A minibinder against a bacterial SCP2 domain-containing protein

The surface that this minibinder covers on its target, a bacterial SCP2 domain-containing protein, is mostly helical. It combines an N-terminal stretch, where lysines lie among hydrophobic side chains, with a largely nonpolar segment near the C terminus.

Target sequence: MTSIFNKKKDKIISKALQLVANILINDYGKLVEFVVNSKDKTIFLKVLLKGEKEALKINFLNYSIVTECQNTYFQFDSIKTSREWINVFCNKKLPDILKKNKIQIPGYIAAPINSIL

Starting binder, 92 residues: DFYEKYLRKFEKLRKEAKEKAKKAEKKLAKNGGKSKKEEKKLLKYEAVIPLLDLAKGVFLFLKKNGRLSRELQEKIFEEVKKVMSDIDDEDD

The predicted pose of the binder on its target:
Amino acid sequence: MTSIFNKKKDKIISKALQLVANILINDYGKLVEFVVNSKDKTIFLKVLLKGEKEALKINFLNYSIVTECQNTYFQFDSIKTSREWINVFCNKKLPDILKKNKIQIPGYIAAPINSIL
Amino acid sequence: DFYEKYLRKFEKLRKEAKEKAKKAEKKLAKNGGKSKKEEKKLLKYEAVIPLLDLAKGVFLFLKKNGRLSRELQEKIFEEVKKVMSDIDDEDD
């Protein structure tokens, strides 16, 4: 596929994932921006948490979708955020359960997410 | 109830998108892969299918957790339609 075709596909996928993620996090905040770059395997989020005036920027680097023991995970090499204390915690003091840099995808949406990421 | 109604609506829209993607794919094959019009259609309808599958998955999740009100069902469906419309209109 050409780079223009992949950019168009990424834009459409980003809109779909932004819609779904916003519904799922509605109690906690509003997802202002969701950008997938399938060539670089990065996902950028901008979320305005309830009670805060500045949006939190999150960038997942080198993501992949992996299946382990019938569970589907969003896996990534690293995370960078606009909150430096989160960056420090993610790099040095995460518990063992967060150490693998992966988030379990709910089974109801795992198949479509795997098909597009 | 509204839940079953919306699931049937999602399934109908998904079937329509799948058929349109299949038609675009066949037309593209006839043109040796050289039609920008059919490439755009294929991209749009292939993206709509997972959007609808995601929406259905969210409905099932929220319903199972007792968090799927009638108002939320209407909002989700309207937002899905809005995204689908944006996908159709982006190539003007």

All structures and outcomes here are computed predictions, and experiments might show otherwise.

Initially, binder helix 2 runs from target Phe5 past Ala16 and Val20 to Tyr108. Binder helix 3 lies along target Ile12, Leu19 and Ile23. Each step mutates the parent sequence, meaning the best design so far, and mutations always refer to the binder.

Step 1. Arg67Phe+Asp91Glu underperforms the parent sequence in silico by a wide margin. Both original residues sit in loops and form salt bridges, Arg67 with target Asp27 and Asp91 with target Lys8. The variant cannot be placed reliably on the target. Phenylalanine gives up a charge whereas glutamate keeps one, making position 67 the likelier cause, though neither mutation is tested alone.

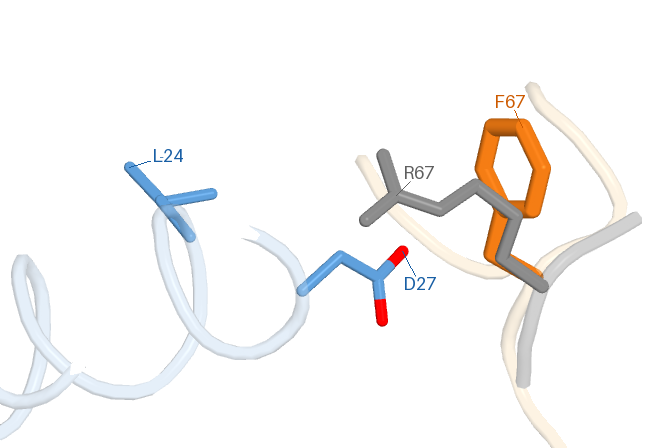
Arg67Phe beside target Leu24 and Asp27, with the old side chain gray, the new one orange and target residues blue. Here and below, any dashes link polar atoms that lie close in one sampled model; some don't hold up in repeat predictions, and the text doesn't count them.

Step 2. Leu51Glu+Phe61Val greatly underperforms in silico. In the parent's helix 2, Leu51 rests on target Ala16, and Phe61 on target Leu24 and Tyr108. No dependable binding mode emerges for the variant. Burying a carboxylate among nonpolar groups is costly, and valine cannot reach as far as a phenyl ring, so either mutation could be responsible.

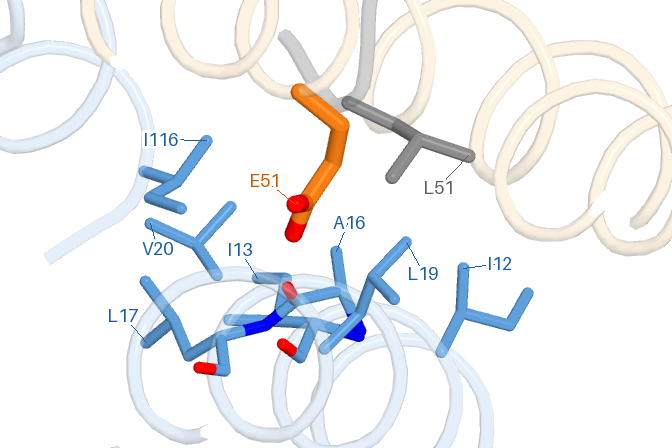
Leu51Glu laid onto the parent's pose, near target Ala16, Leu19 and Val20.

Step 3. Lys36Val+Leu43Ile outperforms the starting design in silico and becomes the parent sequence. On helix 2, Lys36 has no lasting partner, whereas Val36 meets target Phe5. Ile43 keeps leucine's contacts with target Phe5 and Lys9 but leaves Lys8 and Ile12. Binder Glu39 and Lys40 also settle against Phe5, suggesting that the pair helps by covering this aromatic ring more fully.

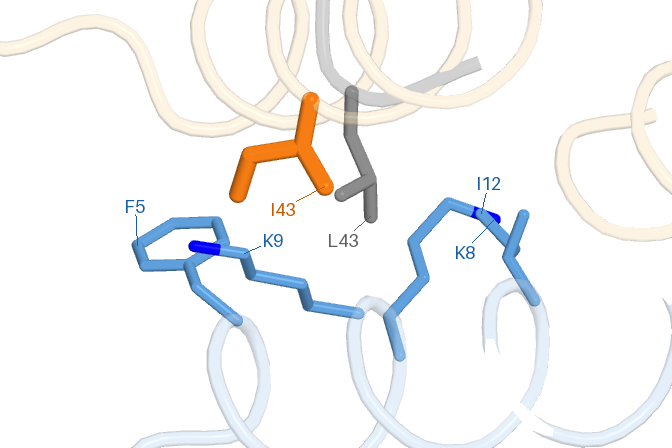
Leu43Ile with target Phe5, Lys8, Lys9 and Ile12.

Step 4. Leu51Gly roughly matches the parent in silico and is not kept. Removing this helix 2 side chain leaves only a faint contact with target Ala16. Nearby, binder Lys44 gains target Ile12, Val58 gains target Leu24, and Leu54 trades target Val20 for Leu17, while Leu60 loses target Tyr108. This repacking may compensate for the missing leucine.

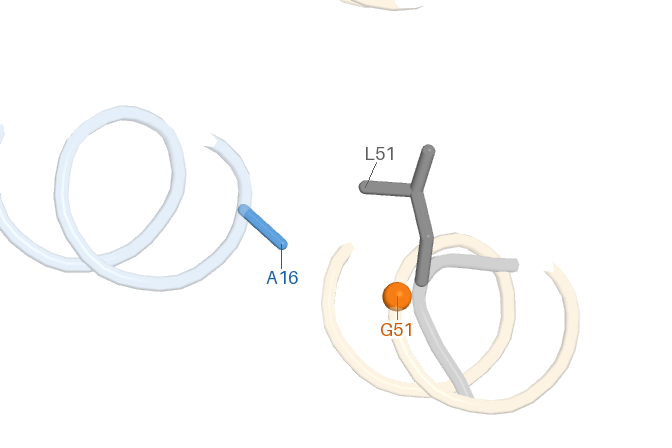
Leu51Gly opposite target Ala16.

Step 5. With Leu60Ile+Glu90Asp, performance in silico is about unchanged, and the parent stays. On helix 2, Ile60 loses leucine's contact with target Tyr108. On helix 3, Glu90 pairs with target Lys8 and Lys11, and the shorter Asp90 with Lys11 and Lys15. The clustered lysines appear to offer an acid interchangeable partners.

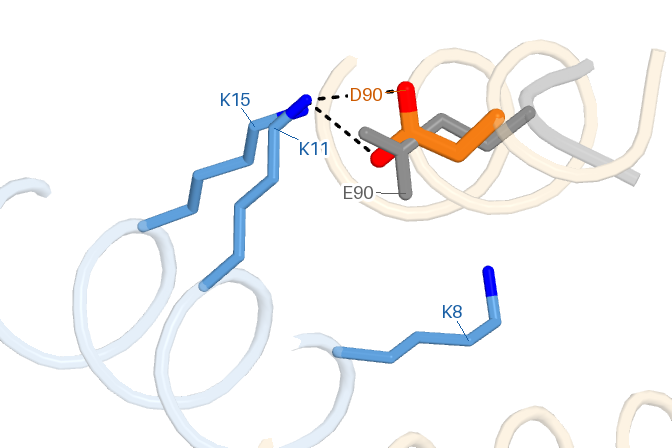
Glu90Asp among target Lys8, Lys11 and Lys15.

Step 6. Val36Ile+Asp53Met+Gly57Trp+Val80Phe underperforms severely in silico. On helix 2, where Gly57 only grazes the target, Trp57 contacts target Leu24, Tyr108 and Ile109 and hydrogen-bonds to Tyr108. Met53 stays on target Pro112, and Phe80 of helix 3 engages target Leu19 more fully. However, Ile36 nearly leaves target Phe5, binder Ile43 loses target Lys9, and binder Phe61 loses Tyr108. The added bulk may create contacts at the expense of a better existing fit.

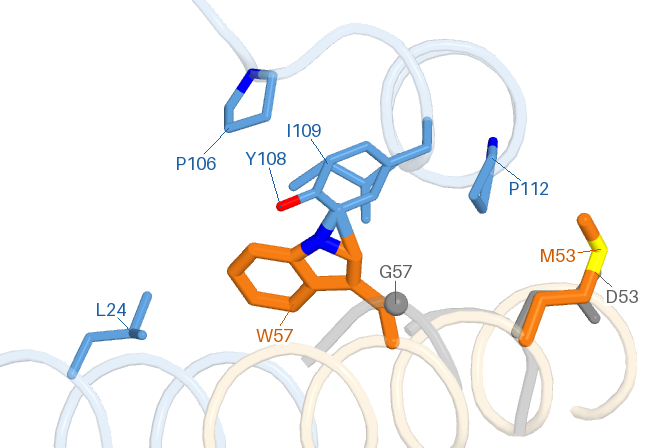
Gly57Trp and Asp53Met with target Leu24, Tyr108, Ile109 and Pro112.

Step 7. Ala47Thr+Leu62Ala+Glu79Gln+Asp86Tyr heavily underperforms the parent in silico. Beforehand, Ala47 of helix 2 lies on target Ile12 and Glu79 of helix 3 on target Leu19, while Leu62 and Asp86 only brush target Ile23 and Lys15, respectively. The variant's placement is uncertain. Removing two acids near a lysine-rich surface may contribute, but no single cause can be identified.

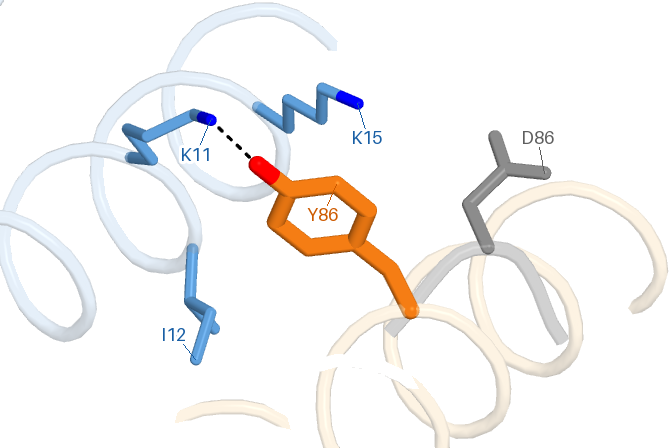
Asp86Tyr near target Lys11, Ile12 and Lys15.

Step 8. Leu54Met outperforms the parent in silico and is carried forward. From the middle of helix 2, leucine contacts target Val20, Ile109, Pro112 and Ile113. Methionine retains these and adds target Ala16 and Leu17. Its longer, flexible, unbranched chain probably fits better where the two target segments meet. Around it, binder Pro50 gains target Pro112 and Val83 gains target Leu19, although binder Val58, Leu60 and Phe61 give up some packing.

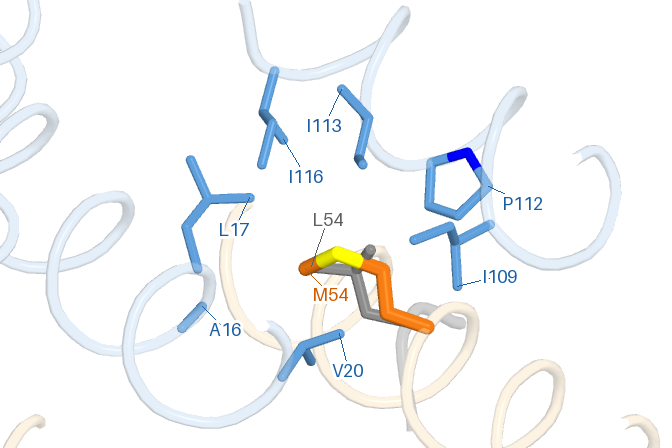
Leu54Met amid target Ala16, Leu17, Val20, Ile109, Pro112 and Ile113.

Step 9. Leu51Glu+Asp53Ser+Glu79Arg+Glu90Tyr underperforms drastically in silico. In the parent, Leu51 and Asp53 of helix 2 touch target Ala16 and Pro112. On helix 3, Glu79 touches target Leu19, and Glu90 pairs with target Lys11 and Lys15. As in step 2, a variant bearing Glu51 has no trustworthy pose. This fits a penalty for buried charge, though the other mutations may share the blame.

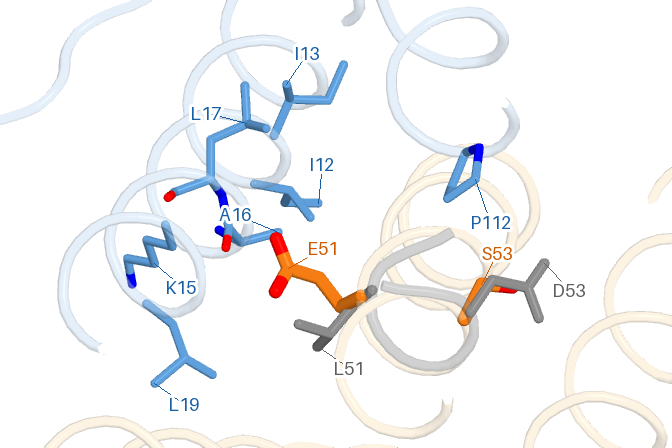
Leu51Glu and Asp53Ser laid onto the parent's pose, with target Ala16, Leu17, Leu19 and Pro112.

Step 10. Pro50Phe+Asp53Leu+Met54Phe+Ile87Leu underperforms in silico, and the gap is large. Parent residues Pro50, Asp53 and Met54 surround target Pro112 from helix 2, while Ile87 of helix 3 meets target Ile12. No convincing complex is predicted for the variant. Two rigid rings may overcrowd this patch even though their nonpolar character suits it.

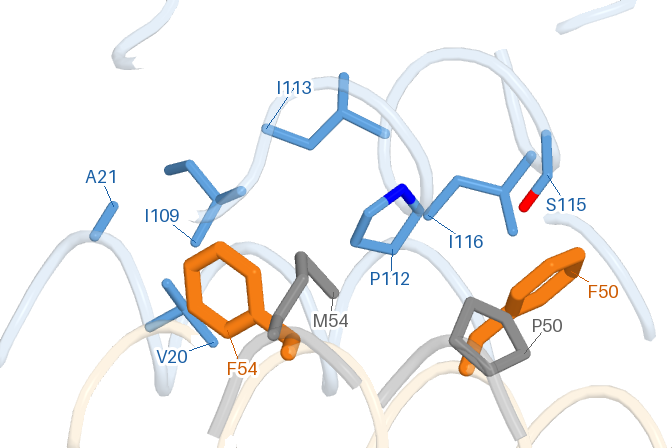
Met54Phe and Pro50Phe laid onto the parent's pose, near target Val20, Pro112, Ile113 and Ile116.

Step 11. Lys23Asp+Lys40Leu+Pro50Ala+Leu72Phe outperforms in silico, and all four mutations enter the parent sequence. On helix 3, Phe72 reaches target Asn26, where leucine has no steady partner. On helix 2, Ala50 keeps target Ile116 but releases Pro112, and Leu40 keeps target Lys8 but releases Phe5. Position 23 on helix 1 remains outside the interface. Plausibly, alanine steadies the helix and leucine removes repulsion from Lys8, outweighing losses such as the salt bridge from binder Asp91 to that lysine. The individual contributions are unresolved.

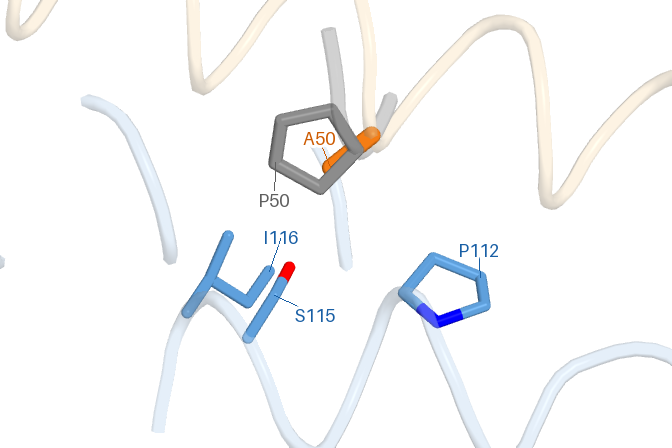
Pro50Ala beside target Pro112, Ser115 and Ile116.

Step 12. Leu51Ala underperforms the parent in silico. Alanine still touches target Ala16 from helix 2, but binder Glu79 loses target Leu19, and additions such as a hydrogen bond from binder Lys75 to target Asn26 do not rescue the variant. Smaller size alone cannot be the explanation, since glycine is tolerated in step 4. The altered parent may rely more on leucine, though the contacts do not show why.

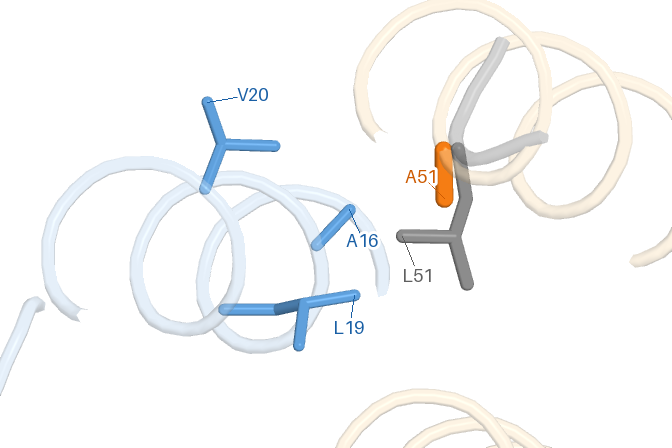
Leu51Ala with target Ala16, Leu19 and Val20.

Step 13. Asp86Glu is about level with the parent in silico and is not adopted. Both acids lie against target Lys15 from helix 3, and the longer glutamate adds a salt bridge to it. Surface ion pairs often repay little more than the cost of shedding water and ordering side chains, which may apply here.

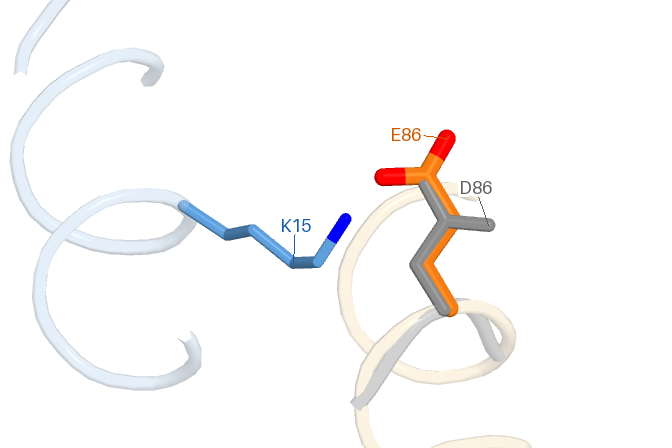
Asp86Glu next to target Lys15.

Step 14. Leu28Gln+Val83Thr makes little difference in silico, so the parent stands. Neither residue at position 28 of helix 1 engages the target. On helix 3, Thr83 keeps valine's contact with target Lys15 but loses Leu19. Binder Leu51 picks up Leu19, perhaps making up for the more polar side chain.

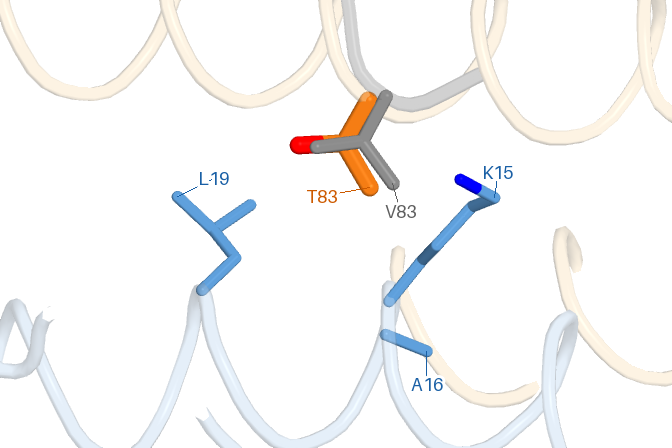
Val83Thr with target Lys15, Ala16 and Leu19.

Step 15. Glu90Val performs much like the parent in silico and is left behind. Near the end of helix 3, valine forfeits the salt bridge to target Lys11 but still lies against Lys11 and Ile12, and also reaches Lys15. Nonpolar contact, including with the lysines' hydrocarbon stems, apparently can stand in for the ion pair.

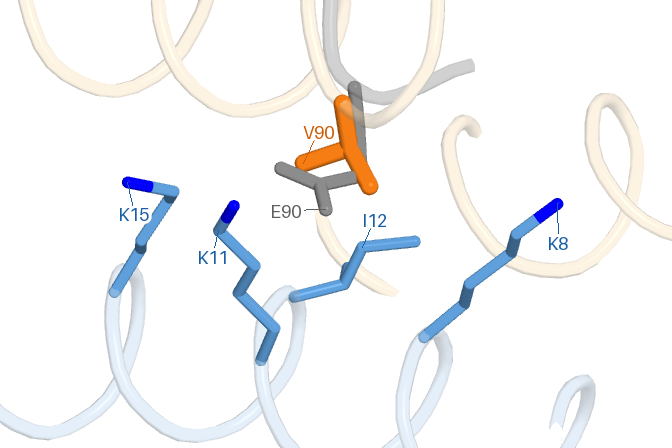
Glu90Val among target Lys8, Lys11, Ile12 and Lys15.

Step 16. Lys44Leu+Lys75Glu strongly underperforms in silico. On helix 2, Lys44 only skims target Ile12, whereas Leu44 sits against target Lys8 and Ile12. On helix 3, position 75 exchanges a marginal contact with target Asn26 for one with Ile23. Despite some gains elsewhere, binder Ala50, Val80 and Val83 lose target Ile116, Leu19 and Lys15, respectively. The helices may shift unfavorably, though the contacts do not clearly explain so large a drop.

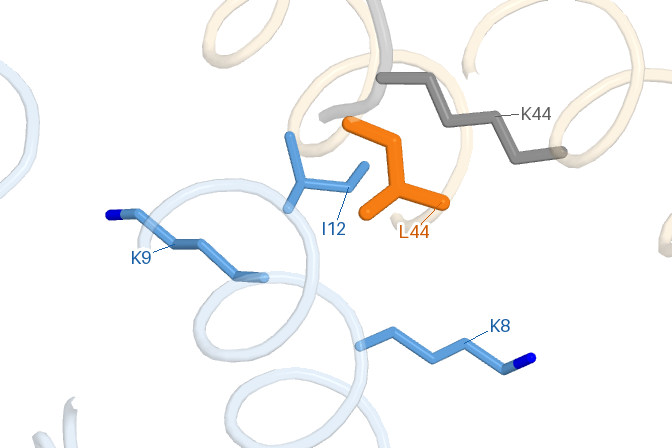
Lys44Leu near target Lys8, Lys9 and Ile12.

Step 17. Glu39Ala+Phe61Trp+Val83Leu+Ile87Met underperforms the parent by a long way in silico. On helix 2, Ala39 and Trp61 retain target Phe5 and Tyr108. On helix 3, Met87 retains target Ile12, which binder Glu90 loses, and Leu83 keeps target Lys15 but not Leu19. These modest differences do not account for the result, although three larger side chains could strain the fit.

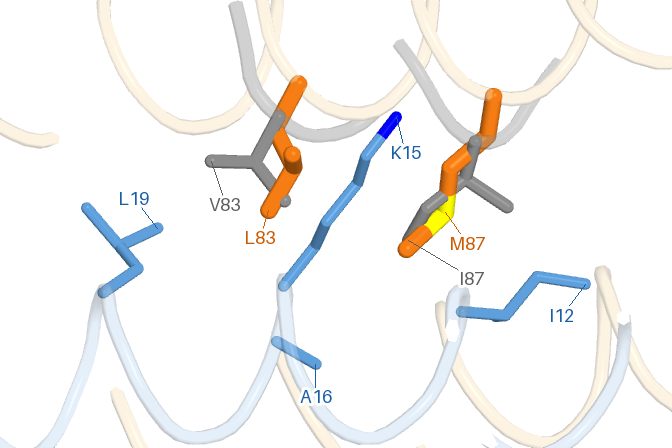
Val83Leu and Ile87Met facing target Ile12, Lys15, Ala16 and Leu19.

Step 18. Val58His+Glu79Asp sharply underperforms in silico. In the parent, Val58 of helix 2 nestles against target Leu24 and Tyr108, and Glu79 of helix 3 lies on target Leu19. The variant's binding mode is unresolved. A polar imidazole may suit valine's hydrophobic surroundings poorly, and the shorter aspartate may also cost packing.

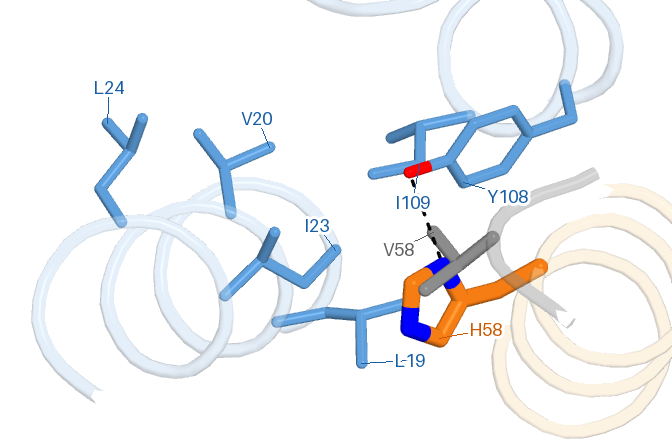
Val58His with target Val20, Ile23, Leu24, Tyr108 and Ile109.

The best design overall is the product of step 11, which far outperforms the start in silico and has a confidently predicted interface. It carries Lys23Asp+Lys36Val+Lys40Leu+Leu43Ile+Pro50Ala+Leu54Met+Leu72Phe.

Final sequence: DFYEKYLRKFEKLRKEAKEKAKDAEKKLAKNGGKSVKEELKLIKYEAVIALLDMAKGVFLFLKKNGRLSREFQEKIFEEVKKVMSDIDDEDD

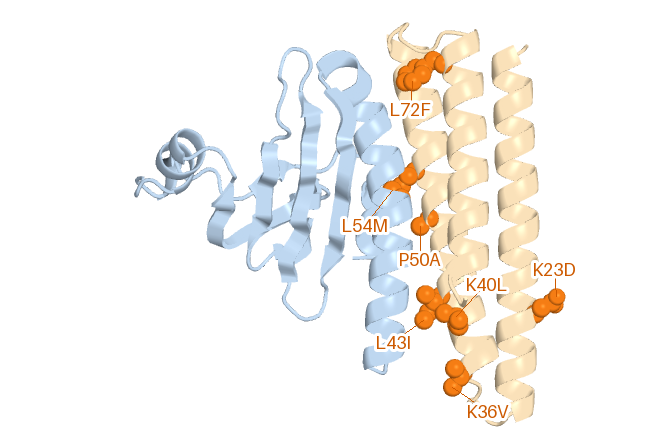
The final complex, with the target pale blue, the binder pale orange and side chains that differ from the start as orange spheres.

The predictions favor a closely fitted, mostly nonpolar face on binder helices 2 and 3. The clearest preference is for flexible methionine at position 54, spanning target Leu17, Val20, Ile109, Pro112 and Ile113. Binder Val36 and Ile43 are favored together around target Phe5. Binder Leu40, Ala50 and Phe72, facing target Lys8, Ile116 and Asn26, are supported only as a group with binder Asp23.

The modelled interface also retains binder Leu51 on target Ala16, Val58 and Phe61 on target Tyr108, and Arg67 paired with target Asp27. Aliphatic residues at binder positions 76, 80, 83 and 87 follow the target from Ile23 to Ile12. Beside the target's lysines there is more latitude, with either acid tolerated at position 86, and either acid or valine at 90.

The predictions disfavor combinations that put glutamate at 51 or histidine at 58, replace Arg67 with phenylalanine, or enlarge several interface residues at once. On this surface, an extra contact or salt bridge does not by itself improve predicted binding.